# Editing a minibinder against a Pseudomonas DUF7674 protein

The target was a DUF7674 family protein from Pseudomonas, and the binder was a helical minibinder of 81 residues.

Target sequence: MSHSSMPRLESIPAFYEFVRSAFPDIATKANRKYFDEWGDPLPQFEYSWFHSLANALNVQMNRGVAPGNHLPLFTLISDALGDCSAEVRNCIDVSFVENLFWQVPADKAEGYWQQLPDPLKQLYLQFHRRAPA

Starting binder: SPKVPPEEAQAMLAEVKEMRDALAAEIFRPHPDKELLVEMIADFKEAVDEAREGGAPAKDLDQLDRVYDTQSHLVGLRLAK

Predicted structure:
Amino acid sequence: MSHSSMPRLESIPAFYEFVRSAFPDIATKANRKYFDEWGDPLPQFEYSWFHSLANALNVQMNRGVAPGNHLPLFTLISDALGDCSAEVRNCIDVSFVENLFWQVPADKAEGYWQQLPDPLKQLYLQFHRRAPA
Amino acid sequence: SPKVPPEEAQAMLAEVKEMRDALAAEIFRPHPDKELLVEMIADFKEAVDEAREGGAPAKDLDQLDRVYDTQSHLVGLRLAK
């Protein structure tokens, strides 16, 4: 098991900034989704933002963007689960993973699901009880 | 339909946004209070409708209706768990 280069993430704002810095293109798409779904910035908007990030990725899946384009992002999020605060873990679980694959047809979800890191698959199955489709 | 003075309409809009924020905070708690969620989502929708009847800016309220759709979906997920 290789060492993660990700710093320990103690807070959701720190995790948000890390993701936004590392993946600016999808973060821009998440910002557009955020304004559509939530309006003005909320006091603790990062939970809502990670919900919107999942929806931005759902749009990418629906448009046929190959899973490999976003695998580094999924890997970063999965690695965060290995060494993060309970607050960050809850955000990944409830805001991001729970919403992933929403309204994505099975044929477009399949490739993403196959490549999704196992810690994220586990969270998804614990809530949804089946693979997306 | 009766309108309220612009200052009151702005206050109604501000209250709706506070309700949006409180509901979002409850939705994302690890163990949200399900009865509270049912109450909050209903109150939020009523507040949006009242602010619209009061004359708050339509652009803001159209956005808040989309937020209501988002939060209503999420409340549904929380209630199902």

The site on the target was mostly helical. One side comprised E37, W38 and the loop from G39 to P43, followed by Y47, S48 and H51. The other included the stretch from A86 to W102, along with F127. Both sides mixed acidic groups with aromatic and aliphatic surface.

Nothing here was measured: the structures and all effects on binding were a model's predictions. Each round edited the best design so far, called the template, and was compared with it.

## Round 1: Q63→K/R78→P

The pair Q63→K/R78→P, both in binder helix 3, was computed to be unfavorable. Neither the starting design nor the variant could be placed reliably on the target, so contacts offered no explanation. Proline lacks the amide hydrogen that helical hydrogen bonding needs and may have frayed the helix end, but its effect was not separated from the lysine's. The starting design remained the template.

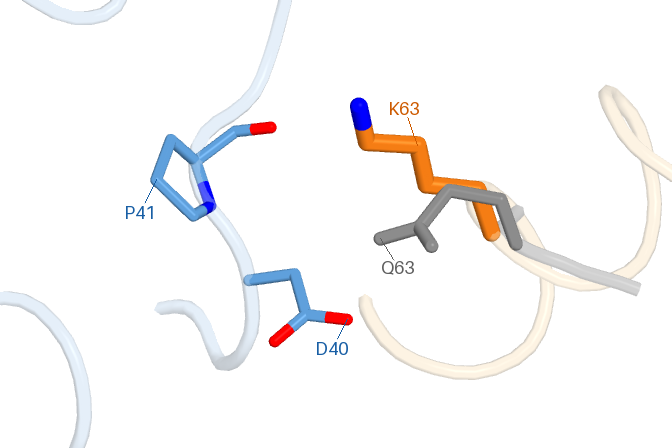
Q63→K near target D40 and P41, with the old binder laid onto the new pose, the old side chain in gray, the new one in orange and target residues in blue. Dashes in these pictures mark polar contacts in a single prediction; the text counts only contacts that most of the models share.

## Round 2: K81→R

With K81→R at the binder's C-terminus, predicted affinity increased greatly. The lysine version had no dependable placement, whereas the variant settled onto the target, its R81 forming salt bridges with target D93 and E98 and lying against V94 and F127.

The charge was unchanged, so the gain probably came from geometry. Arginine's flat guanidinium group offers hydrogen bonds in several directions, which suits neighboring carboxylates, and it can also rest on nonpolar surface. R81 was carried forward.

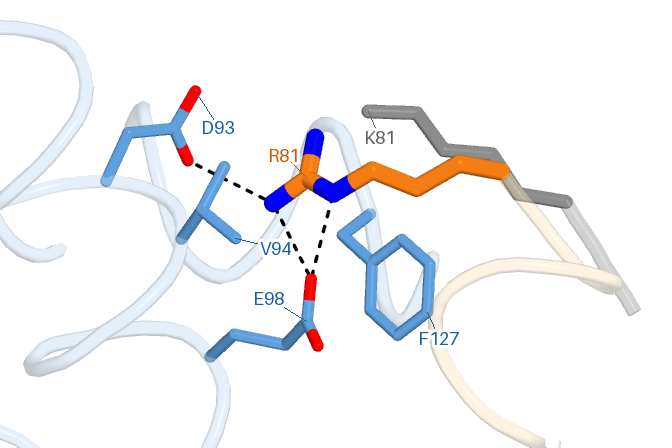
K81→R with target D93, V94, E98 and F127.

## Round 3: H73→R

The H73→R variant, edited in helix 3, was predicted to bind more tightly. Histidine had rested against target W102. Arginine kept that contact and added a hydrogen bond to target N99, although binder A24 lost touch with target W38. The longer side chain plausibly helped by lying along the indole while reaching a polar partner. This became the template.

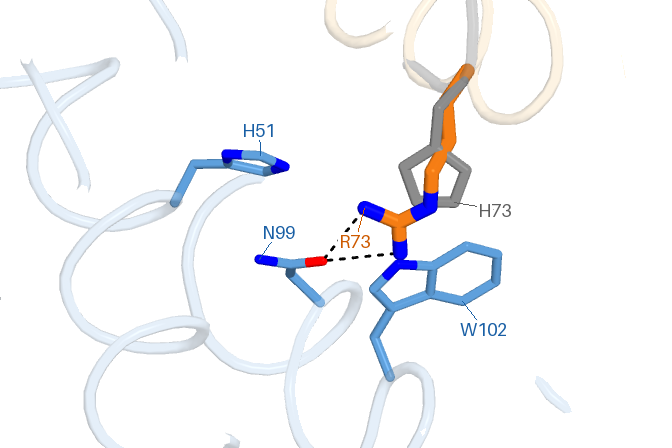
H73→R with target H51, N99 and W102.

## Round 4: R20→G/R73→W

Computed binding went down sharply with R20→G/R73→W. In the template, R20 of helix 1 had paired with target D40 and leaned on L42, while binder R73 engaged target N99 and W102. The variant had no reliable binding mode.

Glycine removes the side chain and tends to loosen a helix, while tryptophan lacks arginine's charge and flexible reach. Either edit could have been responsible, and neither was kept.

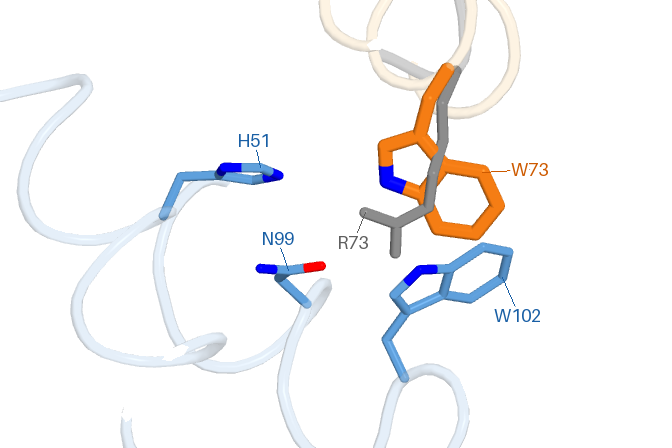
R73→W with target H51, N99 and W102, the variant laid onto the earlier design's pose.

## Round 5: R20→Q

On its own, R20→Q was computed to be strongly unfavorable. Glutamine still touched target L42 and hydrogen-bonded to the backbone of target W38, but the salt bridge to D40 was gone. The losses spread along helix 1, where binder K17, D21 and A24 let go of target D40, P43 and L42, respectively. This suggested that arginine's charge and length helped hold the whole stretch against the acidic loop. R20 stayed.

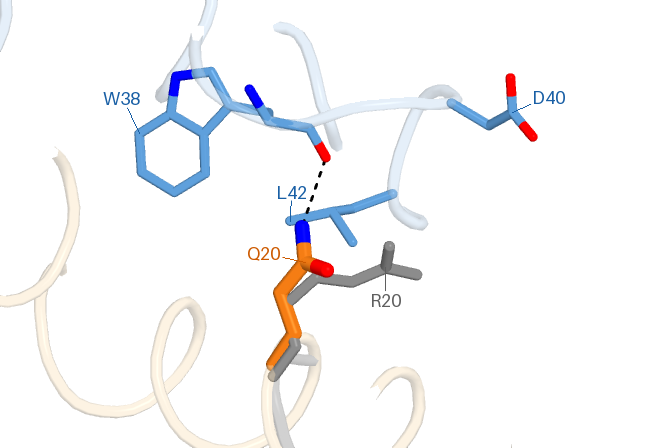
R20→Q with target W38, D40 and L42.

## Round 6: D21→I/Q71→D

Predicted affinity decreased steeply with D21→I/Q71→D. In helix 1, isoleucine met target P43 as aspartate had. In helix 3, the new D71 only grazed target W38, against which glutamine had packed. Binder K17 and R20 lost their salt bridges to target D40, and binder A24 left target L42, although the backbone of binder F28 gained a hydrogen bond to target N90.

A short carboxylate is a poor cover for an indole, and a branched side chain might have shifted helix 1, but the effects could not be separated. Both edits were dropped.

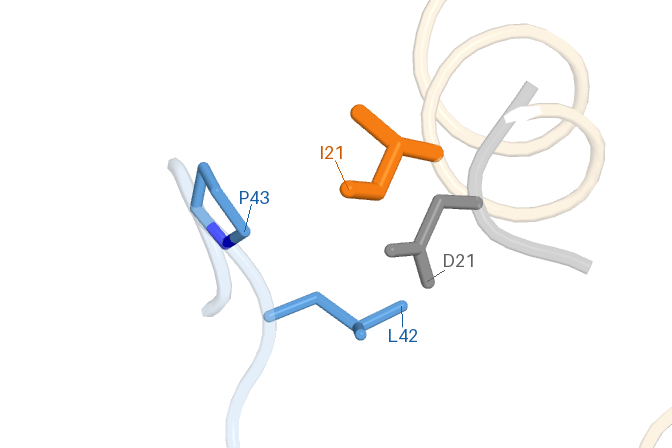
D21→I with target L42 and P43.

## Round 7: Q63→H/R73→W

The helix 3 variant Q63→H/R73→W was predicted to bind far more weakly. Binder Q63 had lain against target G39, and R73 against target W102 with a hydrogen bond to N99; afterward, the binder could not be positioned with confidence. Both variants containing W73 had now behaved this way, which cast suspicion on the tryptophan, though each carried another edit. The template was unchanged.

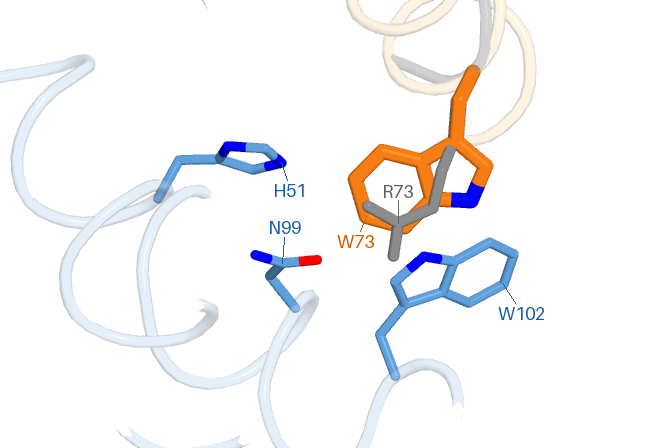
R73→W overlaid on the earlier design's pose, beside target H51, N99 and W102.

## Round 8: R20→E

Reversing a charge in helix 1 with R20→E sent computed binding far down. Where arginine had bridged to target D40 and touched L42, no trustworthy arrangement of the complex remained. Glutamate would bring a negative charge toward D40, so repulsion was a likely contributor. Together with the glutamine result, this argued for a positive side chain here, and the template kept its arginine.

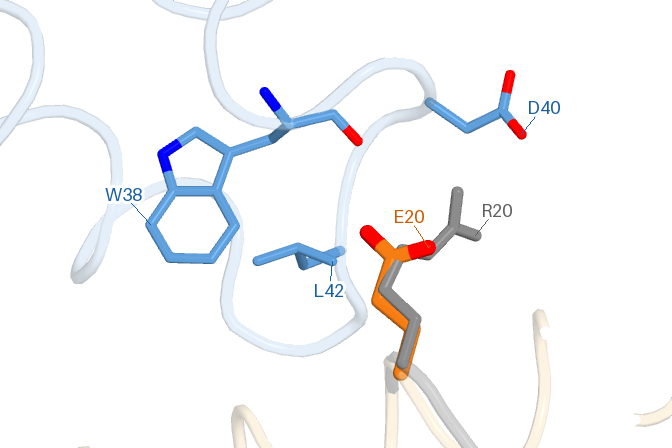
R20→E with target W38, D40 and L42, the variant superposed on the earlier design's pose.

## Round 9: Q71→W/L77→F

Introducing aromatics into helix 3 with Q71→W/L77→F was computed to be highly unfavorable. Binder W71 kept the contact with target W38 and also reached L42. Binder F77 retained leucine's partners, target E98 and F127, and added W102 and H128.

The contacts did not explain the loss. The rings may have been too bulky for the helix to seat well; in any case, touching more of the target did not raise predicted affinity. Neither edit was retained.

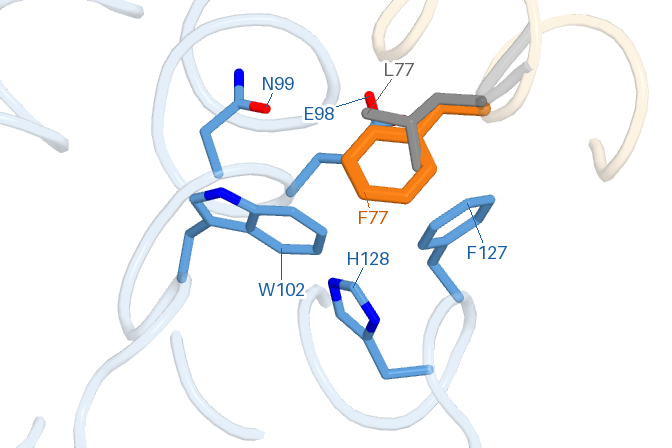
L77→F with target E98, N99, W102, F127 and H128.

## Round 10: D21→W

A large decrease in predicted affinity followed D21→W. Tryptophan extended this position's contact from target P43 to L42, but binder R20 lost its salt bridge to target D40, and binder A24 came off L42. The indole seemed to win its packing at its neighbors' expense, perhaps by crowding helix 1 against the target loop. The edit was discarded.

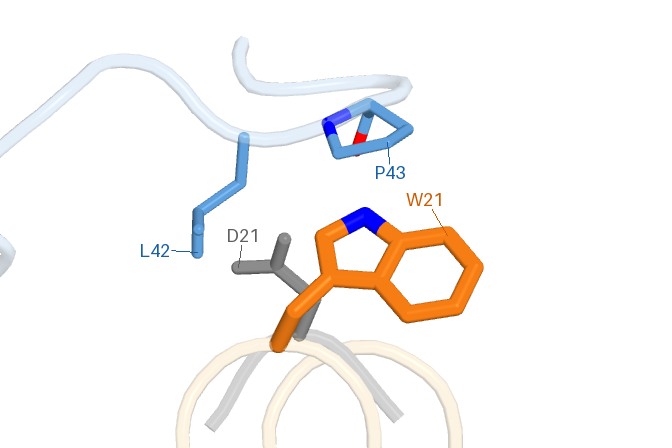
D21→W with target L42 and P43.

## Round 11: P5→S/D21→N

Computed binding went up with P5→S/D21→N. Binder position 5, in a loop near the N-terminus, had no persistent target contact before or after. N21 sat against target P43 just as aspartate had, and binder A24 lost its contact with target L42.

These contacts did not account for the gain. One possibility was that asparagine removed a negative charge near target D40 without adding bulk, although this round could not distinguish that from an effect of serine. Both edits entered the template.

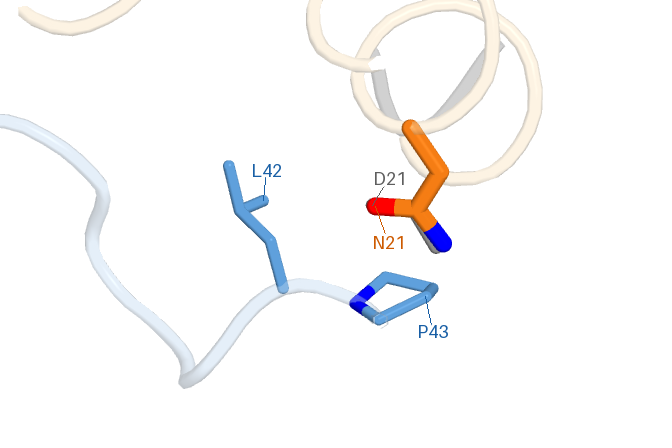
D21→N with target L42 and P43.

## Round 12: V67→I

With V67→I in helix 3, the design was predicted to bind more weakly. Isoleucine contacted target W38 as valine had, but binder Q63 parted from target G39, and binder T70 lost its hydrogen bond to the backbone of target E37. Those binder residues lie about a turn to either side of position 67, so the extra carbon may have propped the helix away from a close fit. V67 stayed.

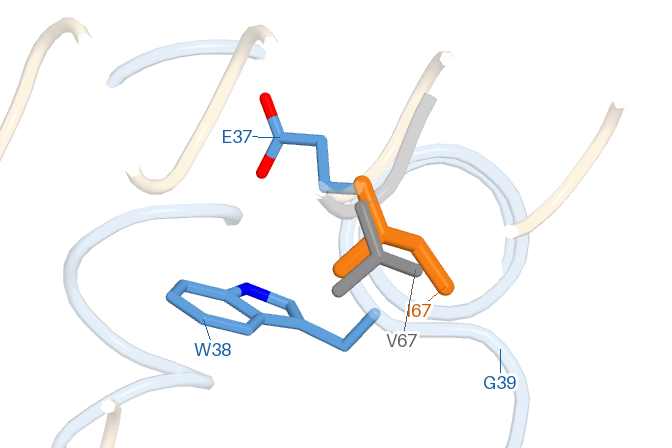
V67→I with target E37, W38 and G39.

## Round 13: N21→D

The reversion N21→D, with S5 left in place, decreased predicted affinity. Contact with target P43 persisted. Binder R20 exchanged a hydrogen bond to the backbone of target W38 for packing against D40, and binder R73 gained a hydrogen bond to target H51.

The mixed contact changes said less than the comparison itself, which isolated position 21 and showed that the model preferred the amide to a similarly sized acid. That fitted the idea of repulsion near target D40. N21 was retained, with the contribution of S5 still uncertain.

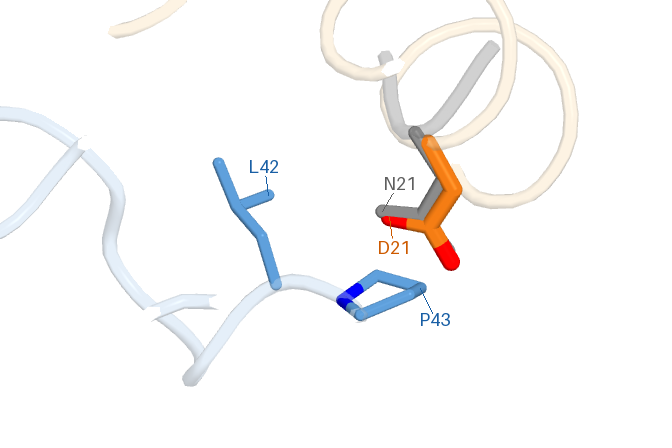
N21→D with target L42 and P43.

## Round 14: Q63→W/R81→V

The combination Q63→W/R81→V was computed to be very unfavorable. Tryptophan preserved the contact with target G39. Valine touched only target F127, giving up arginine's salt bridges to D93 and E98 and its packing with V94; binder A80 also lost F127. New hydrogen bonds from binder R20 to the target D40 backbone and from the binder F28 backbone to target N90 did not compensate, nor did binder P30 settling against N90.

Given round 2, losing the terminal arginine was the likelier cause, though W63 may have contributed. The template stood.

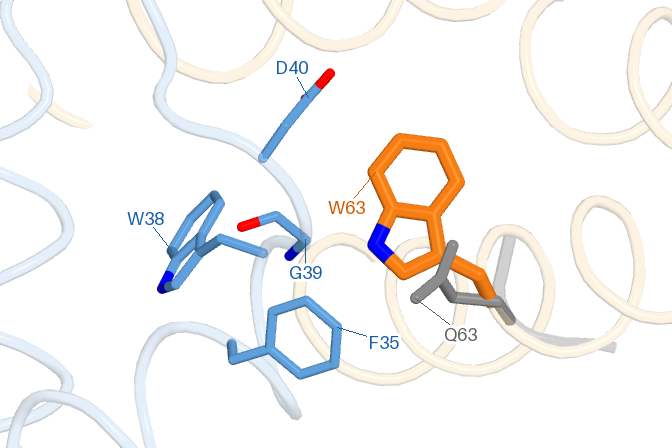
Q63→W with target F35, W38, G39 and D40.

## Round 15: K17→H/V67→F

After K17→H/V67→F, computed binding went down heavily. Binder K17 had formed a salt bridge with target D40, and V67 had fitted against target W38; the variant lacked a well-defined placement. Histidine is shorter than lysine and mostly neutral, while phenylalanine adds bulk where even isoleucine had been disfavored. Either could explain the result, and neither was carried forward.

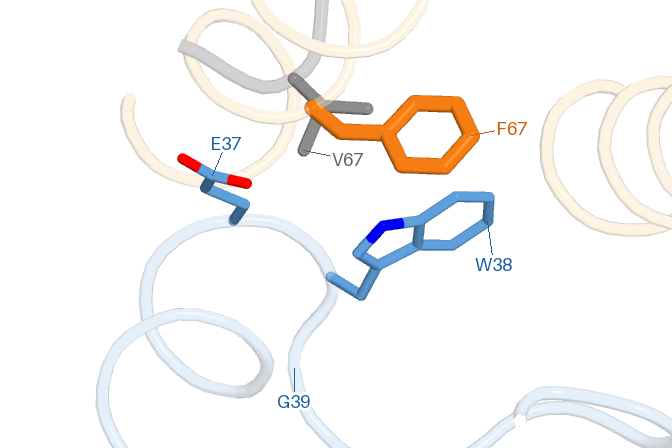
V67→F with target E37, W38 and G39.

## Round 16: A25→H

Predicted affinity was essentially unchanged by A25→H in helix 1. Alanine had made no lasting target contact, and histidine merely brushed target Q44, while the backbone of binder F28 gained a hydrogen bond to target N90. The position appeared to lie at the rim, with room for a ring but little for it to hold. The template kept alanine.

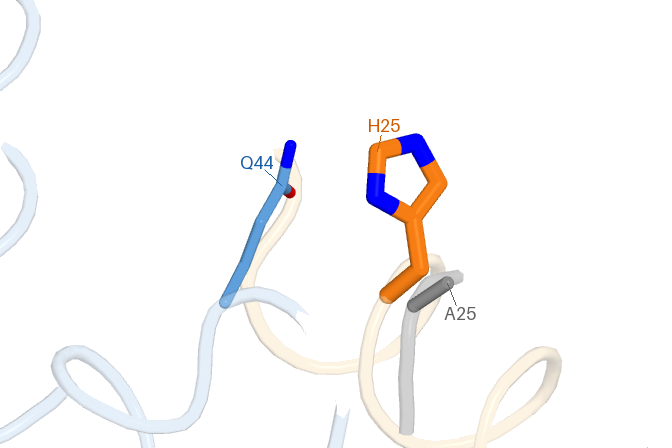
A25→H with target Q44.

## Round 17: P30→R/A58→E

The P30→R/A58→E variant was predicted to bind more tightly. In the loop after helix 1, arginine packed against target N90, which proline had scarcely reached, and binder A24 regained contact with target W38 and L42. Position 58 in helix 3 made no consistent target contact as either residue.

Arginine's reach, its charge near target E87 or a freer loop backbone could have helped, but an indirect effect of E58 could not be excluded. Both edits were kept.

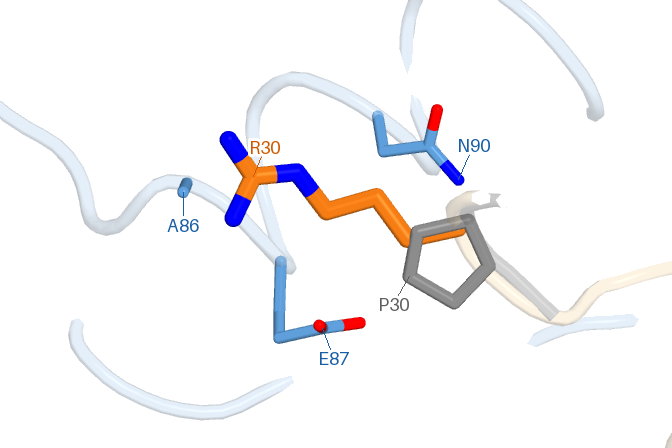
P30→R with target A86, E87 and N90.

## The final design: P5→S/D21→N/P30→R/A58→E/H73→R/K81→R

The design from round 17 was the best overall, with a confidently modelled interface and far higher predicted affinity than the start.

Final binder: SPKVSPEEAQAMLAEVKEMRNALAAEIFRRHPDKELLVEMIADFKEAVDEAREGGAPEKDLDQLDRVYDTQSRLVGLRLAR

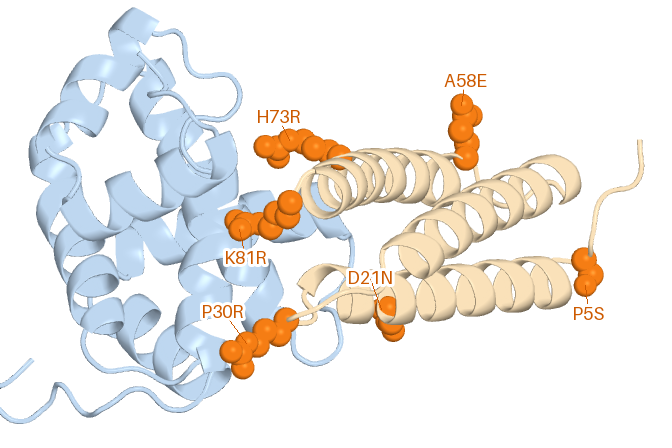
The final complex, with the target in pale blue, the binder in pale orange and the side chains that differ from the start as orange spheres.

## What this target wanted from a binder

The predictions favored long, positive side chains on both sides of the site. The clearest case was arginine at binder position 81, spanning target D93 and E98, where even lysine fared far worse. Arginine also suited position 73, against target W102 and N99. Facing the target's D40 to P43 loop, the preferred binder arrangement was K17, R20 and a compact, neutral N21. In the final complex, K17 held the salt bridge to D40 and R20 bonded to the target W38 backbone. Glutamine had made that same bond, so arginine's advantage probably included its overall charge.

Target W38 was surrounded by binder A24, F28, V67, T70, Q71 and L74, with valine preferred to isoleucine at 67. Binder F28 also reached target Y47, S48 and S95, while binder L77 and A80 covered target F127, binder R78 paired with target E98, and binder R30 met target N90. Apart from V67, none of these was edited alone, so their roles rested mainly on the modelled structure.

The predictions argued against acids at binder positions 20 and 21, against replacing the arginines at 20, 73 and 81, and against extra bulk at 21 or 67, or at 71 and 77 together. Matching charge and preserving a close fit served computed binding better than adding large hydrophobic side chains.